Engineer: The target is UPF0738 protein BpOF4_01860, or possibly one domain of it: MKKLNVLEITKNSEGYAAACEHTFTQDEIKGIKAGERMLVDSDGLALIYIIEDDEQFYYVSFGQNTWPMLDEAYKTETPLILEFDSNHTLELVQLHAELDFLLENIEGNSNYGEELETAVCEVFKKTV

The starting nanobody, numbered sequentially rather than by an antibody scheme: QVQLQESGGGLVQPGGSLRLSCAASGRTFGVRRGSWFRQAPGKEREFVAVANVISGSTFYADSVQGRFTVSRDDAKNTVYLQMNSLKPEDTAVYYCAIRIRLAPRTTELYWGQGTQVTVSA

In silico complex, binder last:
Amino acid sequence: MKKLNVLEITKNSEGYAAACEHTFTQDEIKGIKAGERMLVDSDGLALIYIIEDDEQFYYVSFGQNTWPMLDEAYKTETPLILEFDSNHTLELVQLHAELDFLLENIEGNSNYGEELETAVCEVFKKTV
Amino acid sequence: QVQLQESGGGLVQPGGSLRLSCAASGRTFGVRRGSWFRQAPGKEREFVAVANVISGSTFYADSVQGRFTVSRDDAKNTVYLQMNSLKPEDTAVYYCAIRIRLAPRTTELYWGQGTQVTVSA
């Protein structure tokens, strides 16, 4: 399973931009689309957004260091844009609805583990 | 199915106050957040304030922190924006937005038509 770590999220005029590590060629980037689904990585203490091409899914990983800015994009109803480089970006559509679902589902749910629940609630629960 | 009615805008002098109201009617079950945005001429719409319905917490844009207060009245299905210490830079059309959960993985953001706030220098 190929995972792309988000390094940082910054605010700009078009919304919030997520910079990620990746090894895609430019041809590969052209085939990537938003998967419109989020998951939890309990062991990694990360929130995952799915992107895909014709062959497979890829995990865009939002580690704890990115959660304050992710929460800001979420609570302000602002688009989150994945940046592969300065010329190639992808809007992470449905992120607000999927994140809303995950945050509600994590609260008080031992299936995700206490460490994840605690970490998520410390950052996100003020705005859900 | 959800209708938002904004009111309370108008002309005010710098340093003055206004209170905006956004009354929601129709399908009002499942409200997650009530928020305010604004759009000045020639600029993009920007976030102003949000109230979380479940927790009661609030969040504000830096430019209005300490001057504006968002609140809501559950009984009236109404979101308010109290605007104090108004500046000419606050001149804009103000929009109410309400996010409603329709299904476990589906929410929808509803917008009002806007109310003009003008702070004349």

Analyst: All structures and binding effects here are computed predictions, not laboratory measurements.

Engineer: The first mutant has proline in place of the binder's Arg33 and alanine in place of Leu109. Arg33 hydrogen-bonds to target Tyr74 and salt-bridges Glu77 and Asp100; Leu109 rests on Glu77. What would you anticipate?

Analyst: A large predicted decline, with no reliable binding position. Both substitutions remove contacts with Glu77, so either could be responsible.

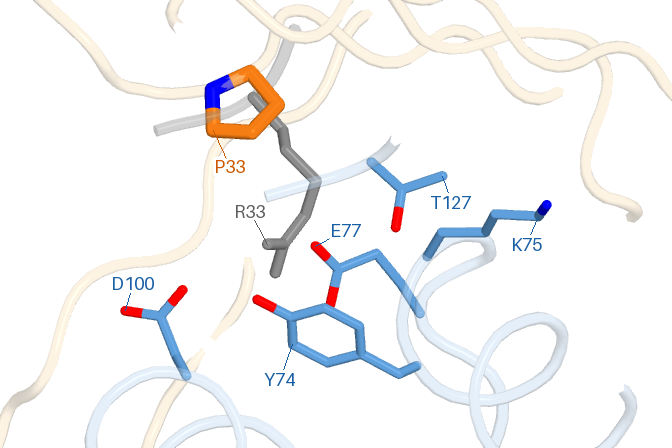
Proline at 33, overlaid on the parent's pose near Tyr74, Glu77 and Asp100, with the old side chain gray, the new orange and target residues blue. Dashes in these pictures mark polar contacts in a single prediction; the discussion ignores those that don't recur across predictions.

Engineer: True or false: lysine in place of Arg33, arginine in place of Ser55 and serine in place of Thr107 would boost affinity. Ser55 grazes the target's tail, and Thr107 its Ala97 and Asp100.

Analyst: False; predicted affinity stays about level, so the parent stands. Lys33 still touches Tyr74 but lacks the salt bridges. Arg55 may compensate by pairing with target Glu107.

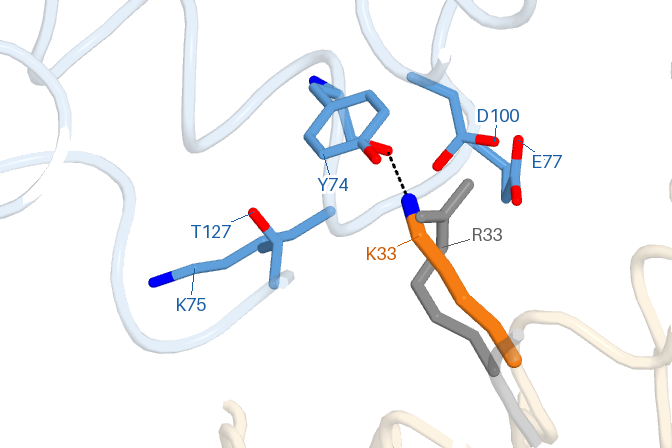
Lysine at 33 near target Tyr74, Glu77 and Asp100.

Engineer: The binder's Arg32 salt-bridges target Asp100 and Glu104. With glycine in place of Arg32, and phenylalanine in place of both Arg33 and Leu109, do we lose affinity?

Analyst: Yes, predicted affinity falls sharply, and the placement is uncertain. Removing two positive charges from an acidic patch is a likely cause.

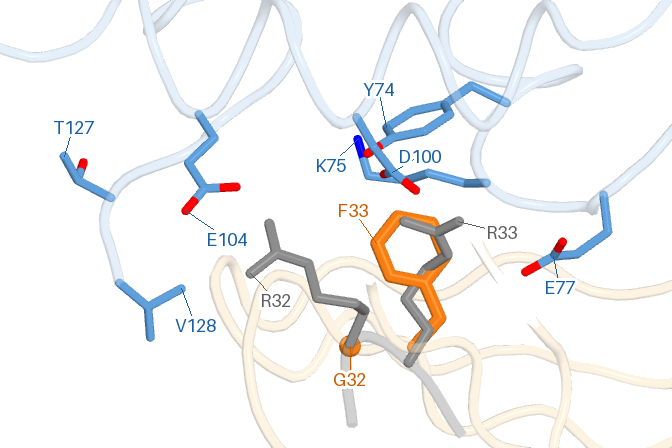
Glycine at 32 and phenylalanine at 33 near target Glu77, Asp100 and Glu104.

Engineer: What would you expect from just lysine in place of Arg33 and arginine in place of Ser55?

Analyst: A predicted decline, without a dependable pose. This pair held level alongside Ser107, which suggests the serine was offsetting a cost.

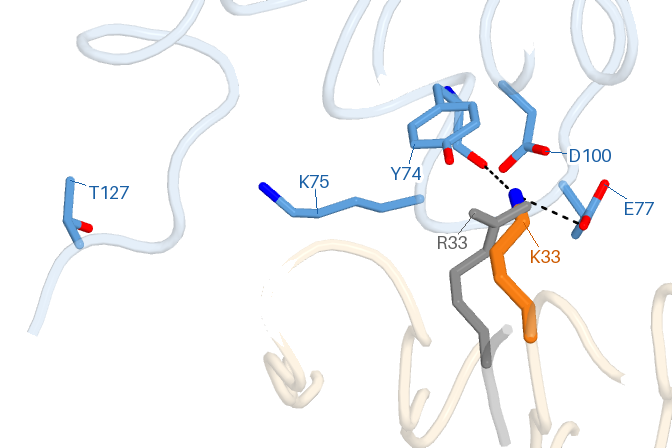
Lysine at 33 beside target Tyr74, Glu77 and Asp100.

Engineer: The binder's Phe59 lies against target Lys75 and Thr76. True or false: glutamate in place of Phe59 would strengthen binding.

Analyst: False; modelled affinity goes down and no clear pose emerges. Despite the nearby lysine, a charge apparently cannot replace the ring's broad packing.

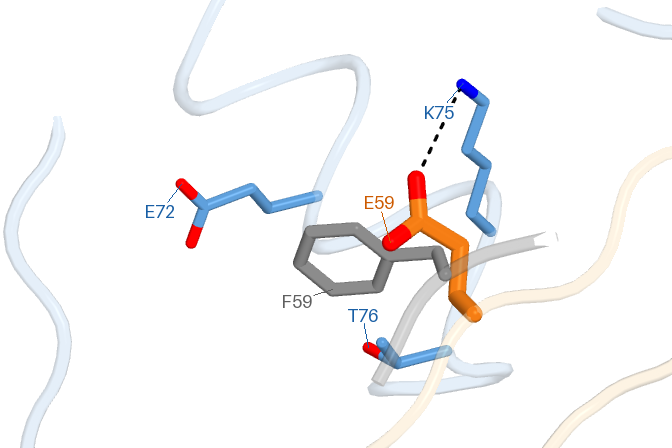
Glutamate at 59 near target Glu72, Lys75 and Thr76.

Engineer: Take phenylalanine in place of Asn52, aspartate in place of Ser55 and arginine in place of Thr106. Asn52 hydrogen-bonds to the backbone of target Thr127 and Val128; Thr106 has no steady partner. Do we lose affinity?

Analyst: No, we are predicted to gain it, and this becomes the parent. Phe52 packs against target Tyr74 and Lys75, Arg106 pairs with Glu36, and Asp55 makes no lasting contact. The new contacts plausibly outweigh losses that include two salt bridges to Asp100.

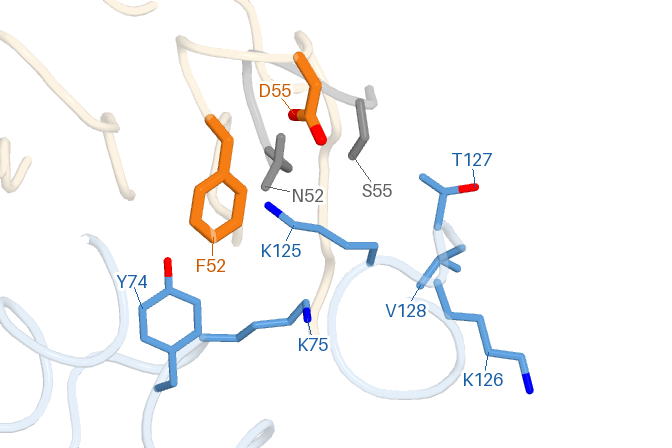
Phenylalanine at 52 and aspartate at 55 near target Tyr74, Lys75 and Lys125 to Val128.

Engineer: Next come histidine in place of Arg33, tryptophan in place of Val50 and tyrosine in place of Phe52. Arg33 still pairs with target Glu77, and Val50 brushes Lys75. Your forecast?

Analyst: A steep predicted decline, with no trustworthy pose. Histidine is mostly uncharged, and the larger side chains may crowd the interface, but their effects can't be separated.

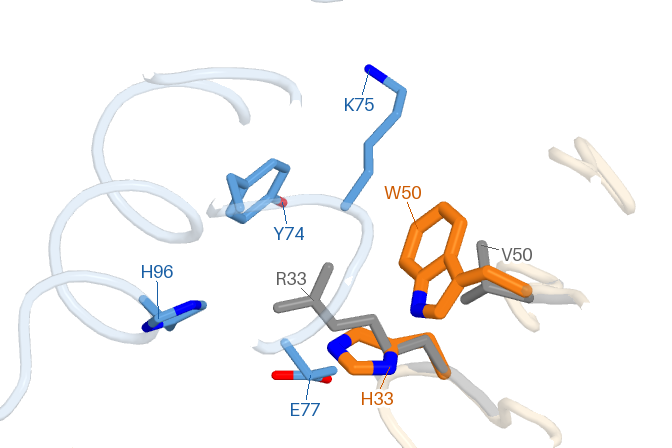
Histidine at 33 and tryptophan at 50, overlaid on the parent's pose near target Tyr74, Lys75 and Glu77.

Engineer: True or false: isoleucine in place of Pro104 and tyrosine in place of Glu108 would raise affinity. Pro104 just reaches target Phe101; Glu108 has no stable contact.

Analyst: True, computed affinity goes up, and both carry forward. Neither touches the target steadily, so the effect may come through the shape of the CDR3 loop. Binder Arg33 regains Asp100 while leaving Tyr74, and Thr107's backbone hydrogen-bonds to target Gln94.

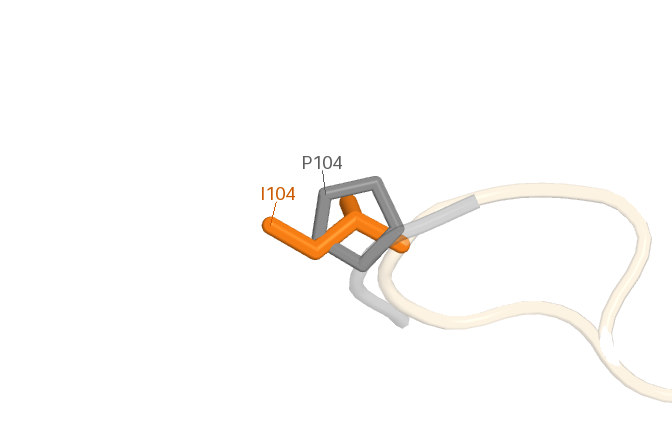
Isoleucine at 104, with no target residue close enough to draw.

Engineer: Thr107 also packs against target Ala97. Does serine in place of Thr107, alone, cost affinity?

Analyst: No, the prediction improves, giving a new parent. Ser107 keeps the Gln94 bond, while binder Ile104 now packs against target Phe101, and Arg105 against Glu98. Dropping a methyl group may let the loop settle closer.

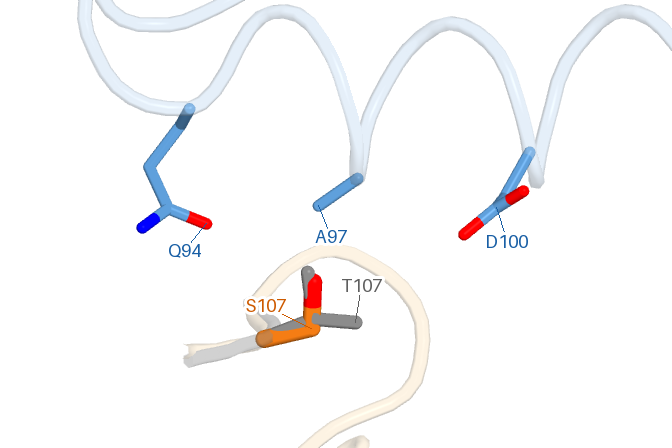
Serine at 107 near target Gln94, Ala97 and Asp100.

Engineer: What would you anticipate from tyrosine in place of both Val50, beside target Lys75, and Ser107, bonded to Gln94?

Analyst: A large predicted decline, with the binding position unresolved. Either site may lack room for a ring.

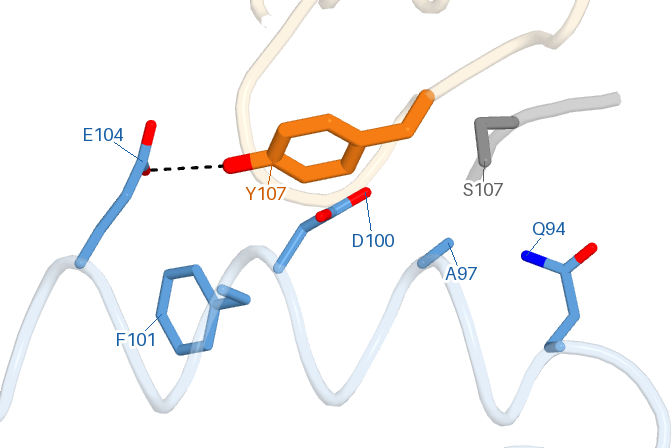
Tyrosine at 107 near target Gln94, Ala97 and Phe101.

Engineer: True or false: lysine in place of Leu109, which rests on target Glu77, would boost affinity.

Analyst: False; predicted affinity drops steeply, leaving no convincing pose. Binder Arg33 and Arg99 already pair with Glu77, so leucine's nonpolar shape probably serves better than another positive charge.

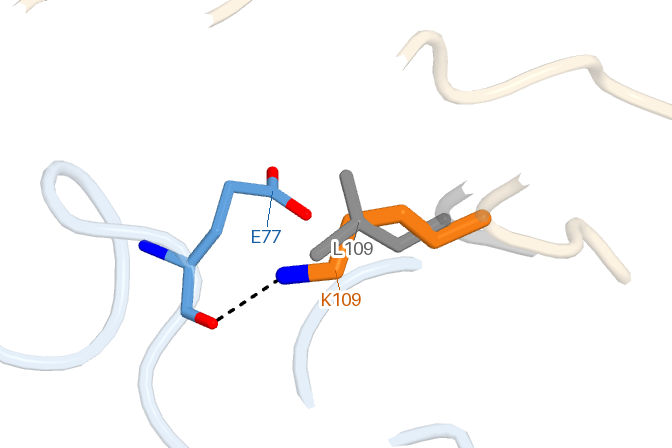
Lysine at 109 beside target Glu77.

Engineer: Consider aspartate in place of Arg32, valine in place of Arg101 and arginine in place of Ser107. Arg32 still holds target Asp100 and Glu104, Ser107 holds Gln94, and Arg101 has no steady contact. Does affinity fall?

Analyst: Yes, heavily in the prediction, with no settled placement. Asp32 could repel its acidic neighbours, and Arg107 may be too bulky.

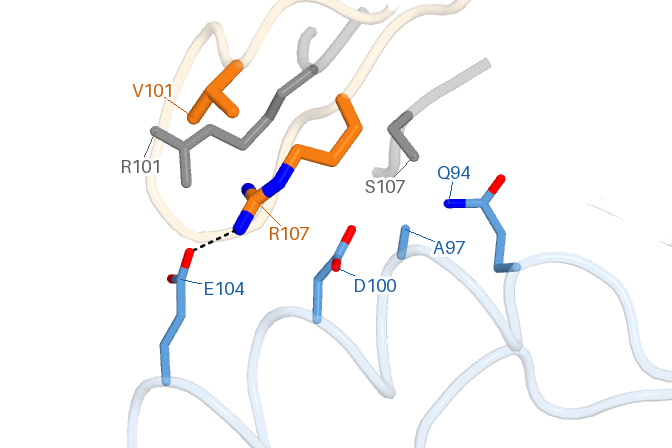
Arginine at 107 and valine at 101 near target Gln94, Asp100 and Glu104.

Engineer: Neither Ser57 nor Leu102 in the binder touches the target consistently. What about tyrosine in place of Ser57 and isoleucine in place of Leu102?

Analyst: A predicted improvement, and both join the parent. Tyr57 hydrogen-bonds to target Lys75 and packs against it and Lys125. Ile102 makes no steady contact, so the ring is the likelier contributor.

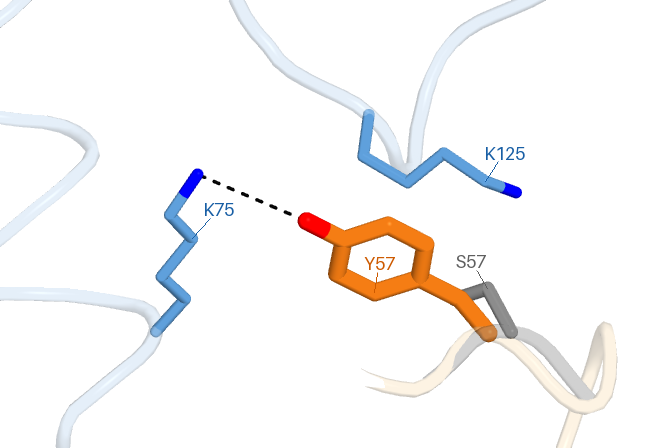
Tyrosine at 57 near target Lys75 and Lys125.

Engineer: True or false: glutamate in place of Tyr57, serine in place of Phe59 and aspartate in place of Ile104 would help. These currently cover target Lys75, Lys125, Thr76 and Phe101.

Analyst: False; modelled affinity goes far down. Glu57 pairs with Lys75, but Ser59 and Asp104 lose contact. One salt bridge seemingly cannot repay that much packing.

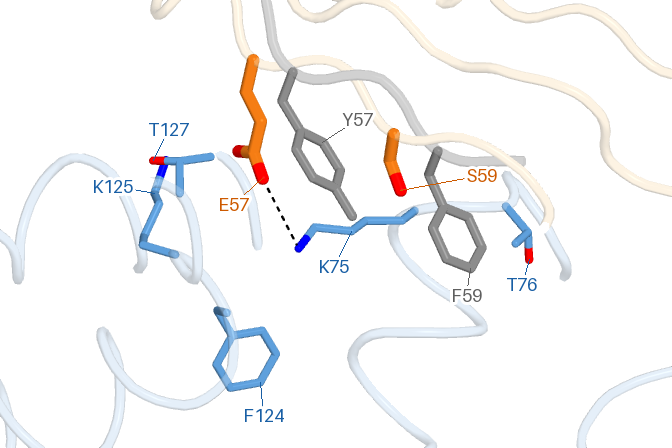
Glutamate at 57 and serine at 59 near target Lys75, Thr76 and Lys125.

Engineer: Binder Ile54 skims target Glu104, while Arg106 pairs with Glu36 and lies against Gln94. With valine in place of Ile54 and aspartate in place of Arg106, do we lose affinity?

Analyst: Yes, predicted affinity falls. Val54 reaches target Val128 and Asp106 hydrogen-bonds to Gln94, but the Glu36 salt bridge and Ser107's backbone bond disappear, which probably matters more.

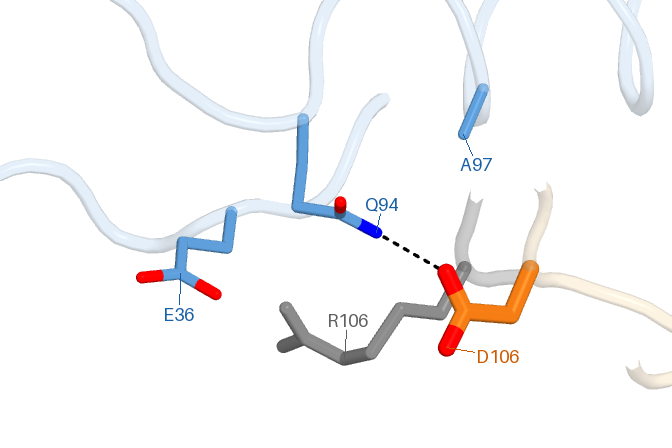
Aspartate at 106 near target Glu36, Gln94 and Ala97.

Engineer: Phe52 packs against target Tyr74, Lys75 and Lys126. What would you expect from asparagine in place of Phe52 and leucine in place of Arg106, Glu36's partner?

Analyst: A large predicted decline. Asn52 has no steady contact, and Leu106 only brushes target Gln94 and Ala97. Lost ring packing and the lost salt bridge may both contribute.

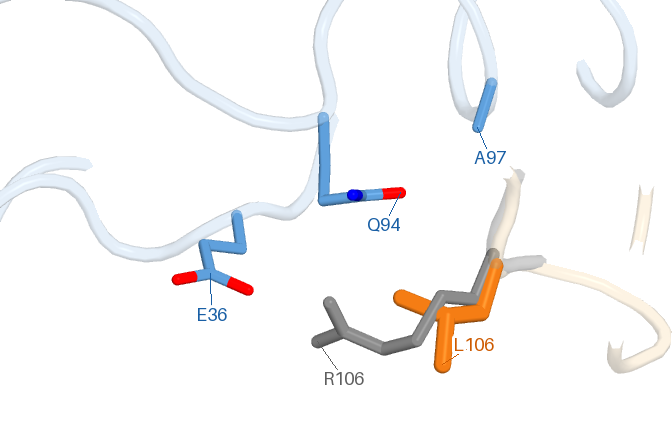
Leucine at 106 near target Glu36, Gln94 and Ala97.

Engineer: Which design comes out best?

Analyst: The parent carrying Phe52, Asp55, Tyr57, Ile102, Ile104, Arg106, Ser107 and Tyr108. It is predicted to bind far better than the start, with a confidently modelled interface: QVQLQESGGGLVQPGGSLRLSCAASGRTFGVRRGSWFRQAPGKEREFVAVAFVIDGYTFYADSVQGRFTVSRDDAKNTVYLQMNSLKPEDTAVYYCAIRIRIAIRRSYLYWGQGTQVTVSA

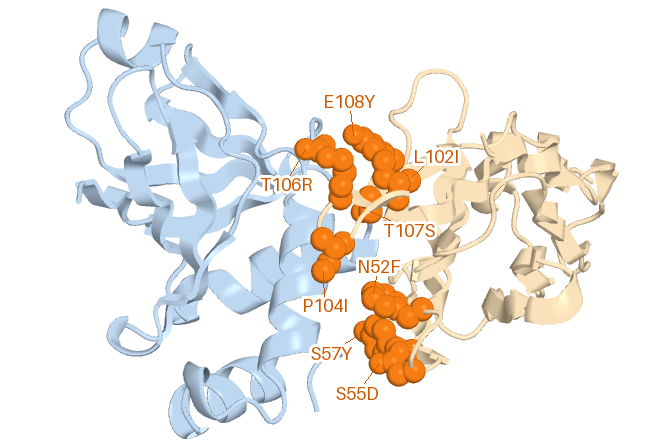
The final complex, target pale blue and binder pale orange, with changed side chains as orange spheres.

Engineer: What does this target want from a binder?

Analyst: The predictions favor arginines facing its acidic residues: binder Arg32 at Asp100 and Glu104, Arg33 at Glu77 and Asp100, Arg99 at Glu77, Arg105 at Glu98 and Arg106 at Glu36. They favor aromatic rings at binder positions 52, 57 and 59 around target Lys75, with Asp55 pairing with target Lys125. Binder Leu109 and Ile104 supply nonpolar packing against Glu77 and Phe101, and a small serine suits 107.

They disfavor charged replacements for Phe59 or Leu109, even beside an opposite charge. On weaker evidence from combined substitutions, they also disfavor removing the arginines at 32, 33 or 106, and adding bulk at 50 or 107.